User: How can a nanobody grip a mostly helical surface where greasy leucine and tryptophan side chains sit among charged and polar groups? The target is a helix-turn-helix transcriptional regulator from Bifidobacterium.

Target sequence: MSEPAMDDLRRLVVDLDRDLAGLRDVVGVRRSVALADGDCDVSVTAIGANLLRLRDPVCTQAQLAQMMRRDGYKWSASTVWAIETGQRNLRLDEAVRVVQHLGYGVDALFELISPVKAGGES

Starting nanobody: EVQLQESGGGLVQAGGSLRLSCAASGRTSSIYIMGWFRQAPGKEREFVAEIRLSNGRTYYADSVKGRFTISRDNAKNTVYLQMNSLKPEDTAVYYCAAMVISPYVAAYWGQGTQVTVSS

A model of the two together, with the target as the first chain:
Amino acid sequence: MSEPAMDDLRRLVVDLDRDLAGLRDVVGVRRSVALADGDCDVSVTAIGANLLRLRDPVCTQAQLAQMMRRDGYKWSASTVWAIETGQRNLRLDEAVRVVQHLGYGVDALFELISPVKAGGES
Amino acid sequence: EVQLQESGGGLVQAGGSLRLSCAASGRTSSIYIMGWFRQAPGKEREFVAEIRLSNGRTYYADSVKGRFTISRDNAKNTVYLQMNSLKPEDTAVYYCAAMVISPYVAAYWGQGTQVTVSS
């Protein structure tokens, strides 16, 4: 392998390490340390309940699905129903587009993994 | 627990009409949305229509818009699906669904009712 190709590989490793560090900052994950109980909830049901809470004041399930289709996702109102009822995972890339379409800042990604409160509908 | 019971399915010729009913019982105060889904043989279950119980707003899949109407009777916790101008592609098992919030969101389903549209 040539020295220029080795320089490209070194550059890729540095870029990946930077991206991973950025993700750790966003989600609050420490290397080799599990998240504390009650600080977040990454379950499919919790993410679904939090999506409903963030979406419902802004738009309908069908309207959100339409906005996601403009980004090239194969979403329907059924997709949103499935996510909100805990039948389908919300991928990280999907979550980013969702919070953008709902008009929230980056903090809304943290809201999706927040613990679900009793009586959580507002 | 919420229990849902569908009725009104059957055989009808293309262009005909049917009205489906879904009665909810149990802890119905936590129901946020009621709706209808359908599943044809060999296909995934698909959304048909829903109604939000707090304000009566309705939503429809594109494939049924203008032909199907969802409505409710608040006094009886019952929703209806009026299906007009039926086509053979509407043939499916129709499921009533309820979206319940307490504090997580869960879906409850009826047993299903067969709708068959002959050409």

Reply: It has to cover the greasy patches while giving the polar groups it buries new partners in place of water. Every structure and binding change here is a computed prediction, unconfirmed by measurement. Numbering is sequential along each chain, with no antibody scheme. Each variant edits the baseline, the best nanobody so far.

User: What does A106T/A107G do in CDR3?

Reply: Neither alanine has known contacts, since the starting design cannot be placed reliably. The pair is predicted to boost binding and becomes the baseline. Thr106 grazes target Thr85, and Gly107 grazes target Trp81 and Thr85. Such light contacts hardly explain the gain, though glycine may help the loop settle.

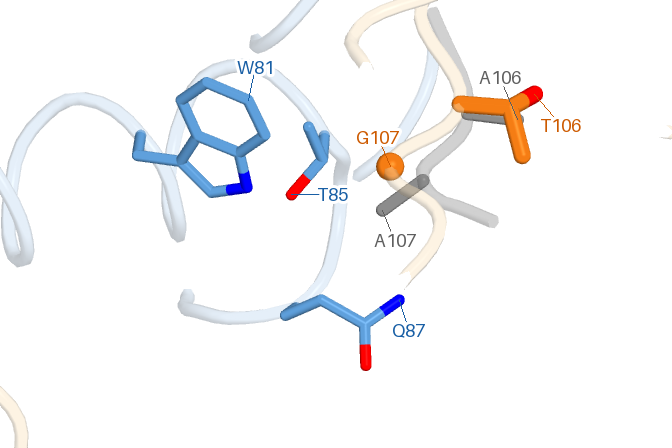
A106T/A107G near target Trp81, Thr85 and Gln87, with old side chains gray, new ones orange and target residues blue. Dashes in these pictures mark polar contacts in a single prediction; a bond that most other predictions lack is treated as absent in the text.

User: What about N55D/P103V?

Reply: Asn55 in CDR2 has no lasting partner, while Pro103 in CDR3 rests against target Val116, Lys117 and Ala118. The variant is predicted to diminish binding, so the baseline stays. No dependable pose emerges. Losing proline's rigidity may loosen the loop, but the added charge could also matter.

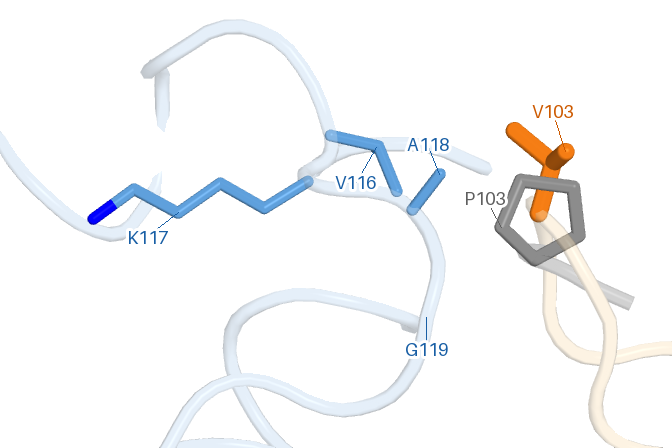
P103V beside target Val116, Lys117 and Ala118.

User: And R52K/Y59E/V105S?

Reply: In CDR2, Arg52 forms a salt bridge with target Asp56, and Tyr59 leans on target Thr60. Val105 in CDR3 contacts target Ala49, Leu52, Glu84 and Thr85. Together the edits are predicted to boost binding, and all carry forward.

Lys52 and Glu59 keep their predecessors' contacts, Ser105 hydrogen-bonds to the target backbone at Ala49 and Glu84, and binder Met99 gains contact with target Thr85. Serine's hydroxyl plausibly satisfies backbone groups that valine can only cover, although its share is not isolated.

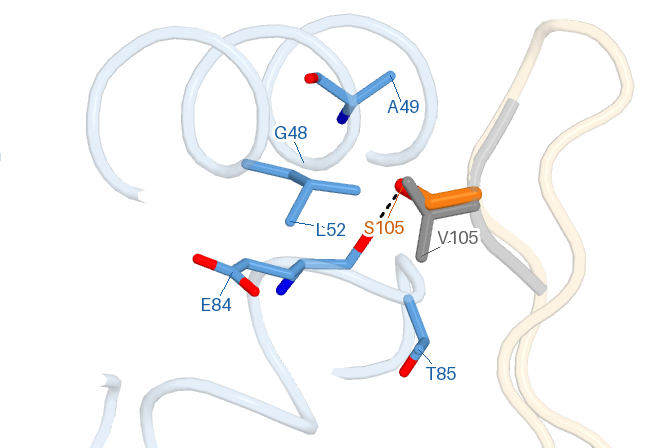
V105S among target Ala49, Leu52, Glu84 and Thr85.

User: How does I33V/M99W/S105N fare?

Reply: Ile33 in CDR1 touches target Trp81, Met99 in CDR3 lies against target Leu52, Trp81 and Thr85, and Ser105 bonds to the target backbone. This combination is predicted to diminish binding sharply and is dropped. The nanobody loses its defined placement, perhaps because tryptophan and asparagine overfill their spaces.

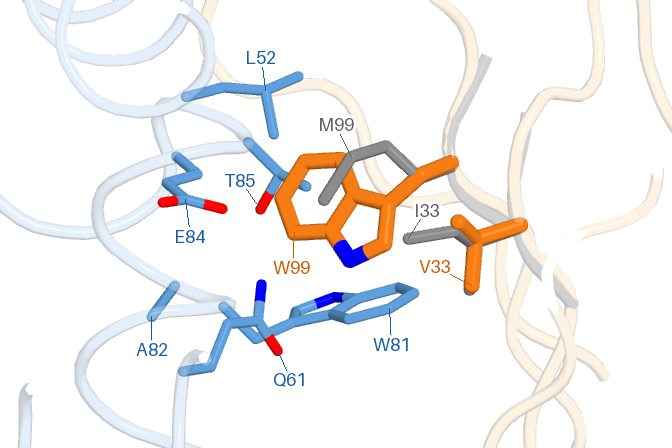
M99W and I33V laid onto the baseline pose, near target Leu52, Trp81 and Thr85.

User: What happens with Y32D/E50G/A98N/G107R?

Reply: Tyr32 in CDR1 hydrogen-bonds to target Asp56. The others only brush the target: Glu50 in CDR2 at Gln61 and Trp81, Ala98 in CDR3 at Trp81, and Gly107 at Thr85. Predicted binding is greatly diminished, leaving the baseline in place. Without a reliable pose the cause is uncertain, but Asp32 could repel target Asp56.

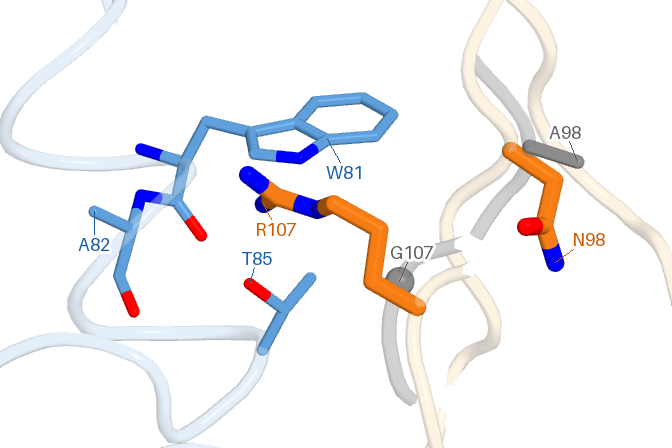
G107R and A98N overlaid on the baseline pose, by target Trp81, Ala82 and Thr85.

User: And P103V/S105I/G107Y, all in CDR3?

Reply: Pro103 meets target Val116 and Ala118, Ser105 bonds to the target backbone, and Gly107 skims target Thr85. The set is predicted to diminish binding steeply and is discarded. No trustworthy arrangement appears. Isoleucine cannot replace serine's side-chain hydrogen bonds, and tyrosine may crowd the loop.

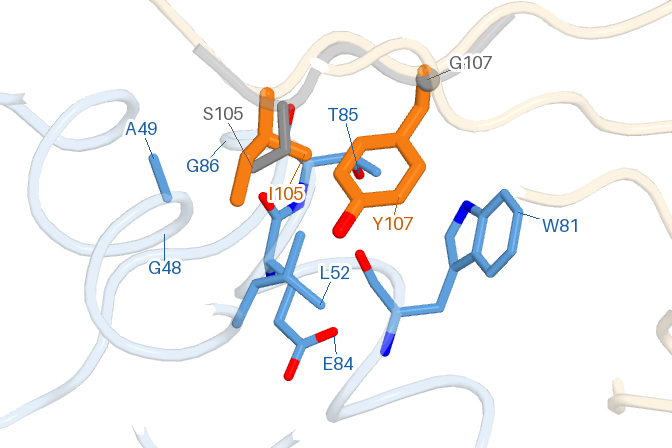
S105I and G107Y placed on the baseline pose, near target Ala49, Glu84 and Thr85.

User: What comes of E50R/A97N/I101F/T106I?

Reply: Glu50 lightly touches target Gln61 and Trp81. In CDR3, Ala97 sits against target Trp81, Ile101 against target Leu52, and Thr106 just reaches target Thr85. The edits are predicted to diminish binding severely, and none is kept. The placement becomes uncertain, possibly because a reversed charge and larger side chains disturb the fit around target Trp81 and Leu52.

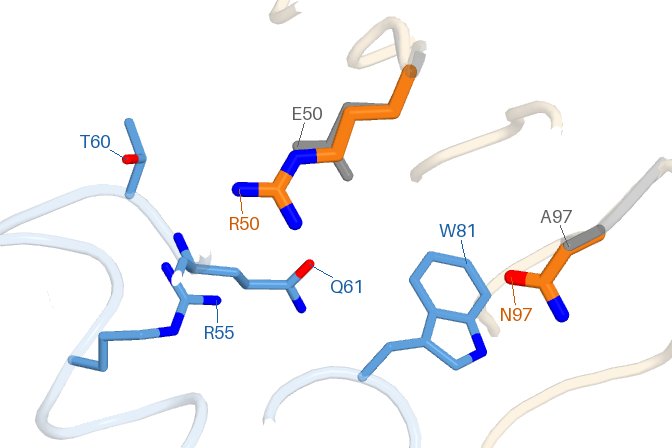
E50R and A97N superimposed on the baseline pose, with target Arg55, Gln61 and Trp81.

User: How about I101V/S105N/G107L?

Reply: Ile101 contacts target Leu52, Ser105 bonds to the backbone of target Ala49 and Glu84, and Gly107 grazes target Thr85. Binding is predicted to diminish greatly, so the baseline holds. There is no credible pose to inspect, but extra bulk at binder positions 105 and 107 is a plausible cause.

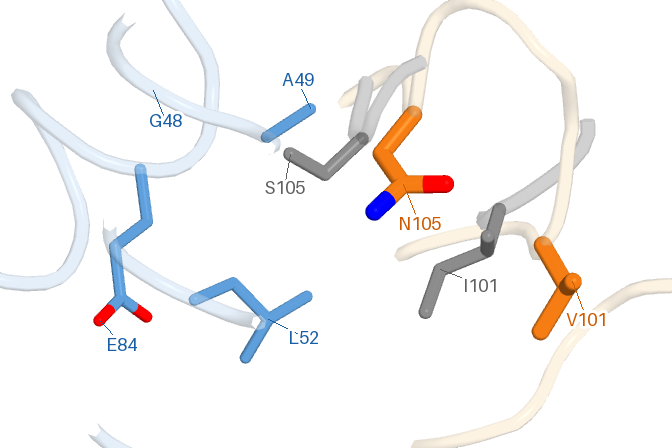
S105N and I101V laid onto the baseline pose, beside target Ala49, Leu52 and Glu84.

User: And I101V/G107S?

Reply: The old residues again contact target Leu52 and, faintly, Thr85. This variant is predicted to leave binding about unchanged and is not adopted.

Ser107 hydrogen-bonds to target Trp81 and Thr85, and Ser105 gains contact with Thr85, while Val101 only skims Leu52. Binder Arg45 loses a backbone hydrogen bond to target Ser78, and binder Met99 and Trp109 lose packing against target Leu52 and Trp81, respectively. Gains and losses seem to cancel. This also points to S105N or G107L as the previous variant's trouble.

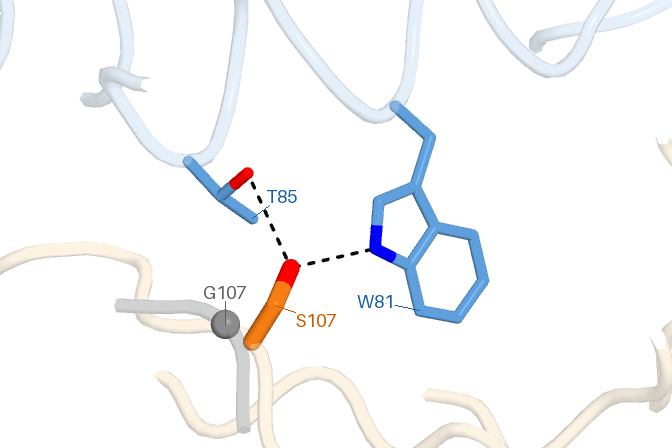
G107S next to target Trp81 and Thr85.

User: What does I33T/M99K/I101V/Y104T do?

Reply: Ile33 touches target Trp81, Met99 spans target Leu52, Trp81 and Thr85, and Ile101 meets that same leucine. Tyr104 in CDR3 hydrogen-bonds to target Asp41 and covers target Thr45, Ala46 and Val116. The variant is predicted to boost binding greatly and becomes the baseline.

Lys99 keeps methionine's packing while adding a salt bridge to target Glu84 and a hydrogen bond to target Gln61, despite the like charge of target Arg55 nearby. Lysine's greasy stem and charged tip seem to suit this mixed patch, though no edit is isolated. Binder Glu50 now hydrogen-bonds to target Gln61 and Trp81, and binder Arg57 pairs with target Asp56.

Other contacts shrink. Thr33 has no steady partner, Val101 only brushes target Leu52, Thr104 retains just target Thr45 and Ala46, and binder Arg45 loses its bond to target Ser78.

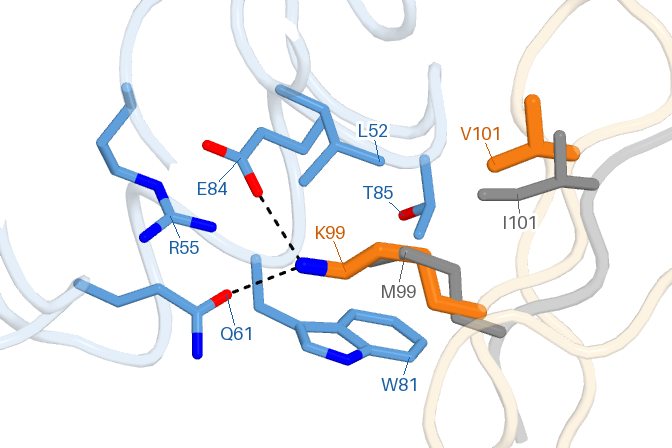
M99K and I101V among target Leu52, Arg55, Gln61, Trp81 and Glu84.

User: What about E59Q/K99R/V101F?

Reply: Glu59 lies against target Thr60 and Gln61, hydrogen-bonding to Gln61 and to the backbone of Gln61 and Ala62. Lys99 pairs with target Glu84, and Val101 grazes target Leu52. These edits are predicted to diminish binding sharply and are set aside. No firm pose remains. Arginine keeps the charge, but its broad tip may not fit, and either other edit could contribute.

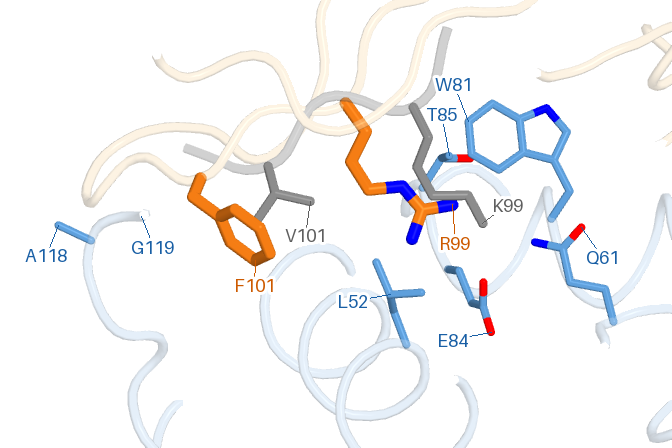
K99R and V101F near target Leu52, Gln61, Trp81 and Glu84.

User: How does Y32F/K99L/S105I/Y108D compare?

Reply: Tyr32 contacts target Leu52 and bonds to target Asp56, Lys99 bridges to target Glu84, Ser105 bonds to the target backbone at Thr45 and Glu84, and Tyr108 in CDR3 brushes target Trp81. Modelled binding diminishes steeply, and the baseline stands. The complex is poorly defined, plausibly because Phe32, Leu99 and Ile105 all lack their predecessors' polar tips.

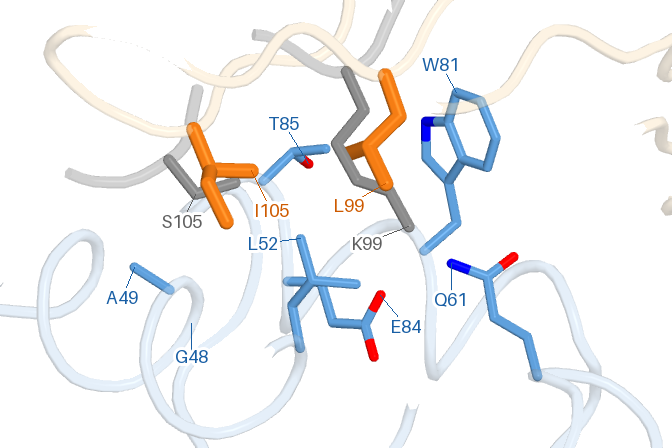
K99L and S105I by target Ala49, Leu52, Trp81 and Glu84.

User: And K52I/E59K/S105G/G107D?

Reply: Lys52 pairs with target Asp56, Glu59 and Ser105 bond to the target backbone, and Gly107 skims target Trp81, Thr85 and Gln87. The combination is predicted to diminish binding severely and is dropped. Its placement is unreliable. Removing a salt bridge and turning Glu59 from a hydrogen-bond acceptor into a donor could undo CDR2's grip.

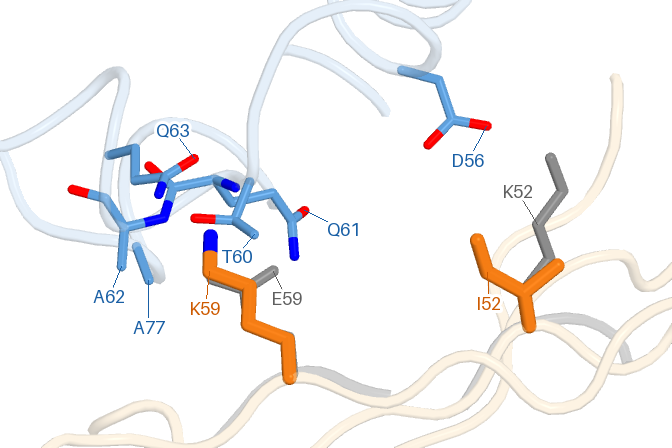
E59K and K52I overlaid on the baseline pose, near target Asp56, Thr60, Gln61 and Ala62.

User: What follows from R57Y/E59D/T104L?

Reply: Arg57 in CDR2 bridges to target Asp56, Glu59 bonds to target Gln61 and Ala62, and Thr104 rests on target Thr45 and Ala46. The variant is predicted to diminish binding greatly, so it is not kept.

Tyr57 finds no stable partner, and Asp59 only contacts target Thr60, probably being too short for glutamate's bonds. Leu104 adds contact with target Val116, but Ser105 loses its backbone bond to target Thr45. The extra packing apparently cannot repay the polar losses.

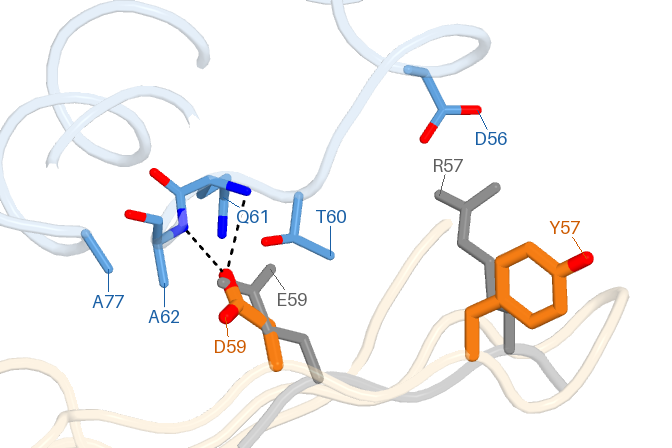
E59D and R57Y beside target Asp56, Thr60, Gln61 and Ala62.

User: What about E50Q/T104K?

Reply: Glu50 hydrogen-bonds to target Gln61 and Trp81, while Thr104 covers target Thr45 and Ala46. The pair is predicted to diminish binding sharply and is discarded. Gln50 keeps the Gln61 bond but merely rests against Trp81, as binder Thr33 now does. Lys104 scarcely reaches target Thr45. Either the lost hydrogen bond or the lost packing could be responsible.

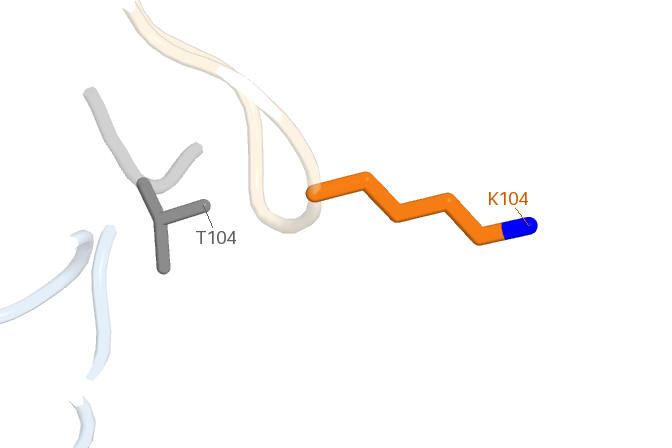
T104K with the old binder laid onto the new pose and no target residue close enough to draw.

User: And R57N/E59Y/K99M/S105V?

Reply: Arg57 and Lys99 form salt bridges with target Asp56 and Glu84, respectively, while Glu59 and Ser105 bond to the target backbone. Binding is predicted to diminish greatly, and the baseline stays.

Asn57 has no steady contact, and the others offer only packing: Tyr59 against target Thr60, Met99 against target Leu52 and Trp81, and Val105 against target Ala49, Leu52, Glu84 and Thr85. Binder Glu50 loses its hydrogen bonds, and Thr104 leaves target Ala46. Covering this surface seems a poor substitute for pairing with its polar groups.

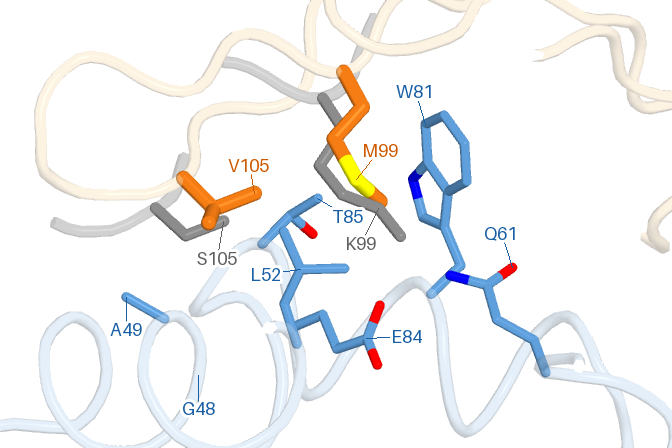
K99M and S105V among target Ala49, Leu52, Trp81 and Glu84.

User: Which design is best overall?

Reply: The one carrying I33T/R52K/Y59E/M99K/I101V/Y104T/V105S/A106T/A107G. These edits are predicted to boost binding greatly over the start, with a confidently modelled interface.

Its sequence: EVQLQESGGGLVQAGGSLRLSCAASGRTSSIYTMGWFRQAPGKEREFVAEIKLSNGRTEYADSVKGRFTISRDNAKNTVYLQMNSLKPEDTAVYYCAAKVVSPTSTGYWGQGTQVTVSS

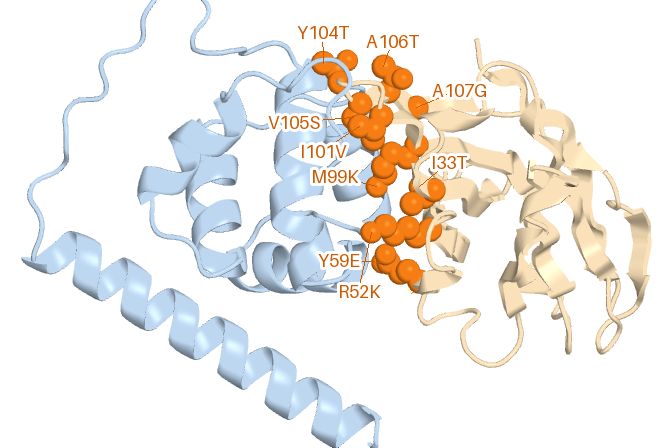
The whole final complex, with the target pale blue, the binder pale orange and side chains that differ from the start as orange spheres.

User: So what does this target want from a binder?

Reply: The predictions favor packing around target Trp81, supplied by binder Ala97 and Lys99 with framework Phe37 and Trp109, surrounded by well-matched polar partners. Lys99 reaches target Glu84, while Tyr32, Lys52 and Arg57 converge on target Asp56. Glu50 bonds to target Gln61 and Trp81, and Glu59 reaches the target backbone at Gln61 and Ala62.

Along CDR3, they favor Pro103 against target Val116 and Ala118, compact Thr104 against target Thr45 and Ala46, a small hydroxyl at position 105, and glycine or serine at 107. They disfavor added bulk at binder positions 99, 101, 105 and 107, altering either glutamate, and trading bonded polar groups for greasy ones. Because the edits come in groups, each single-position preference remains an inference.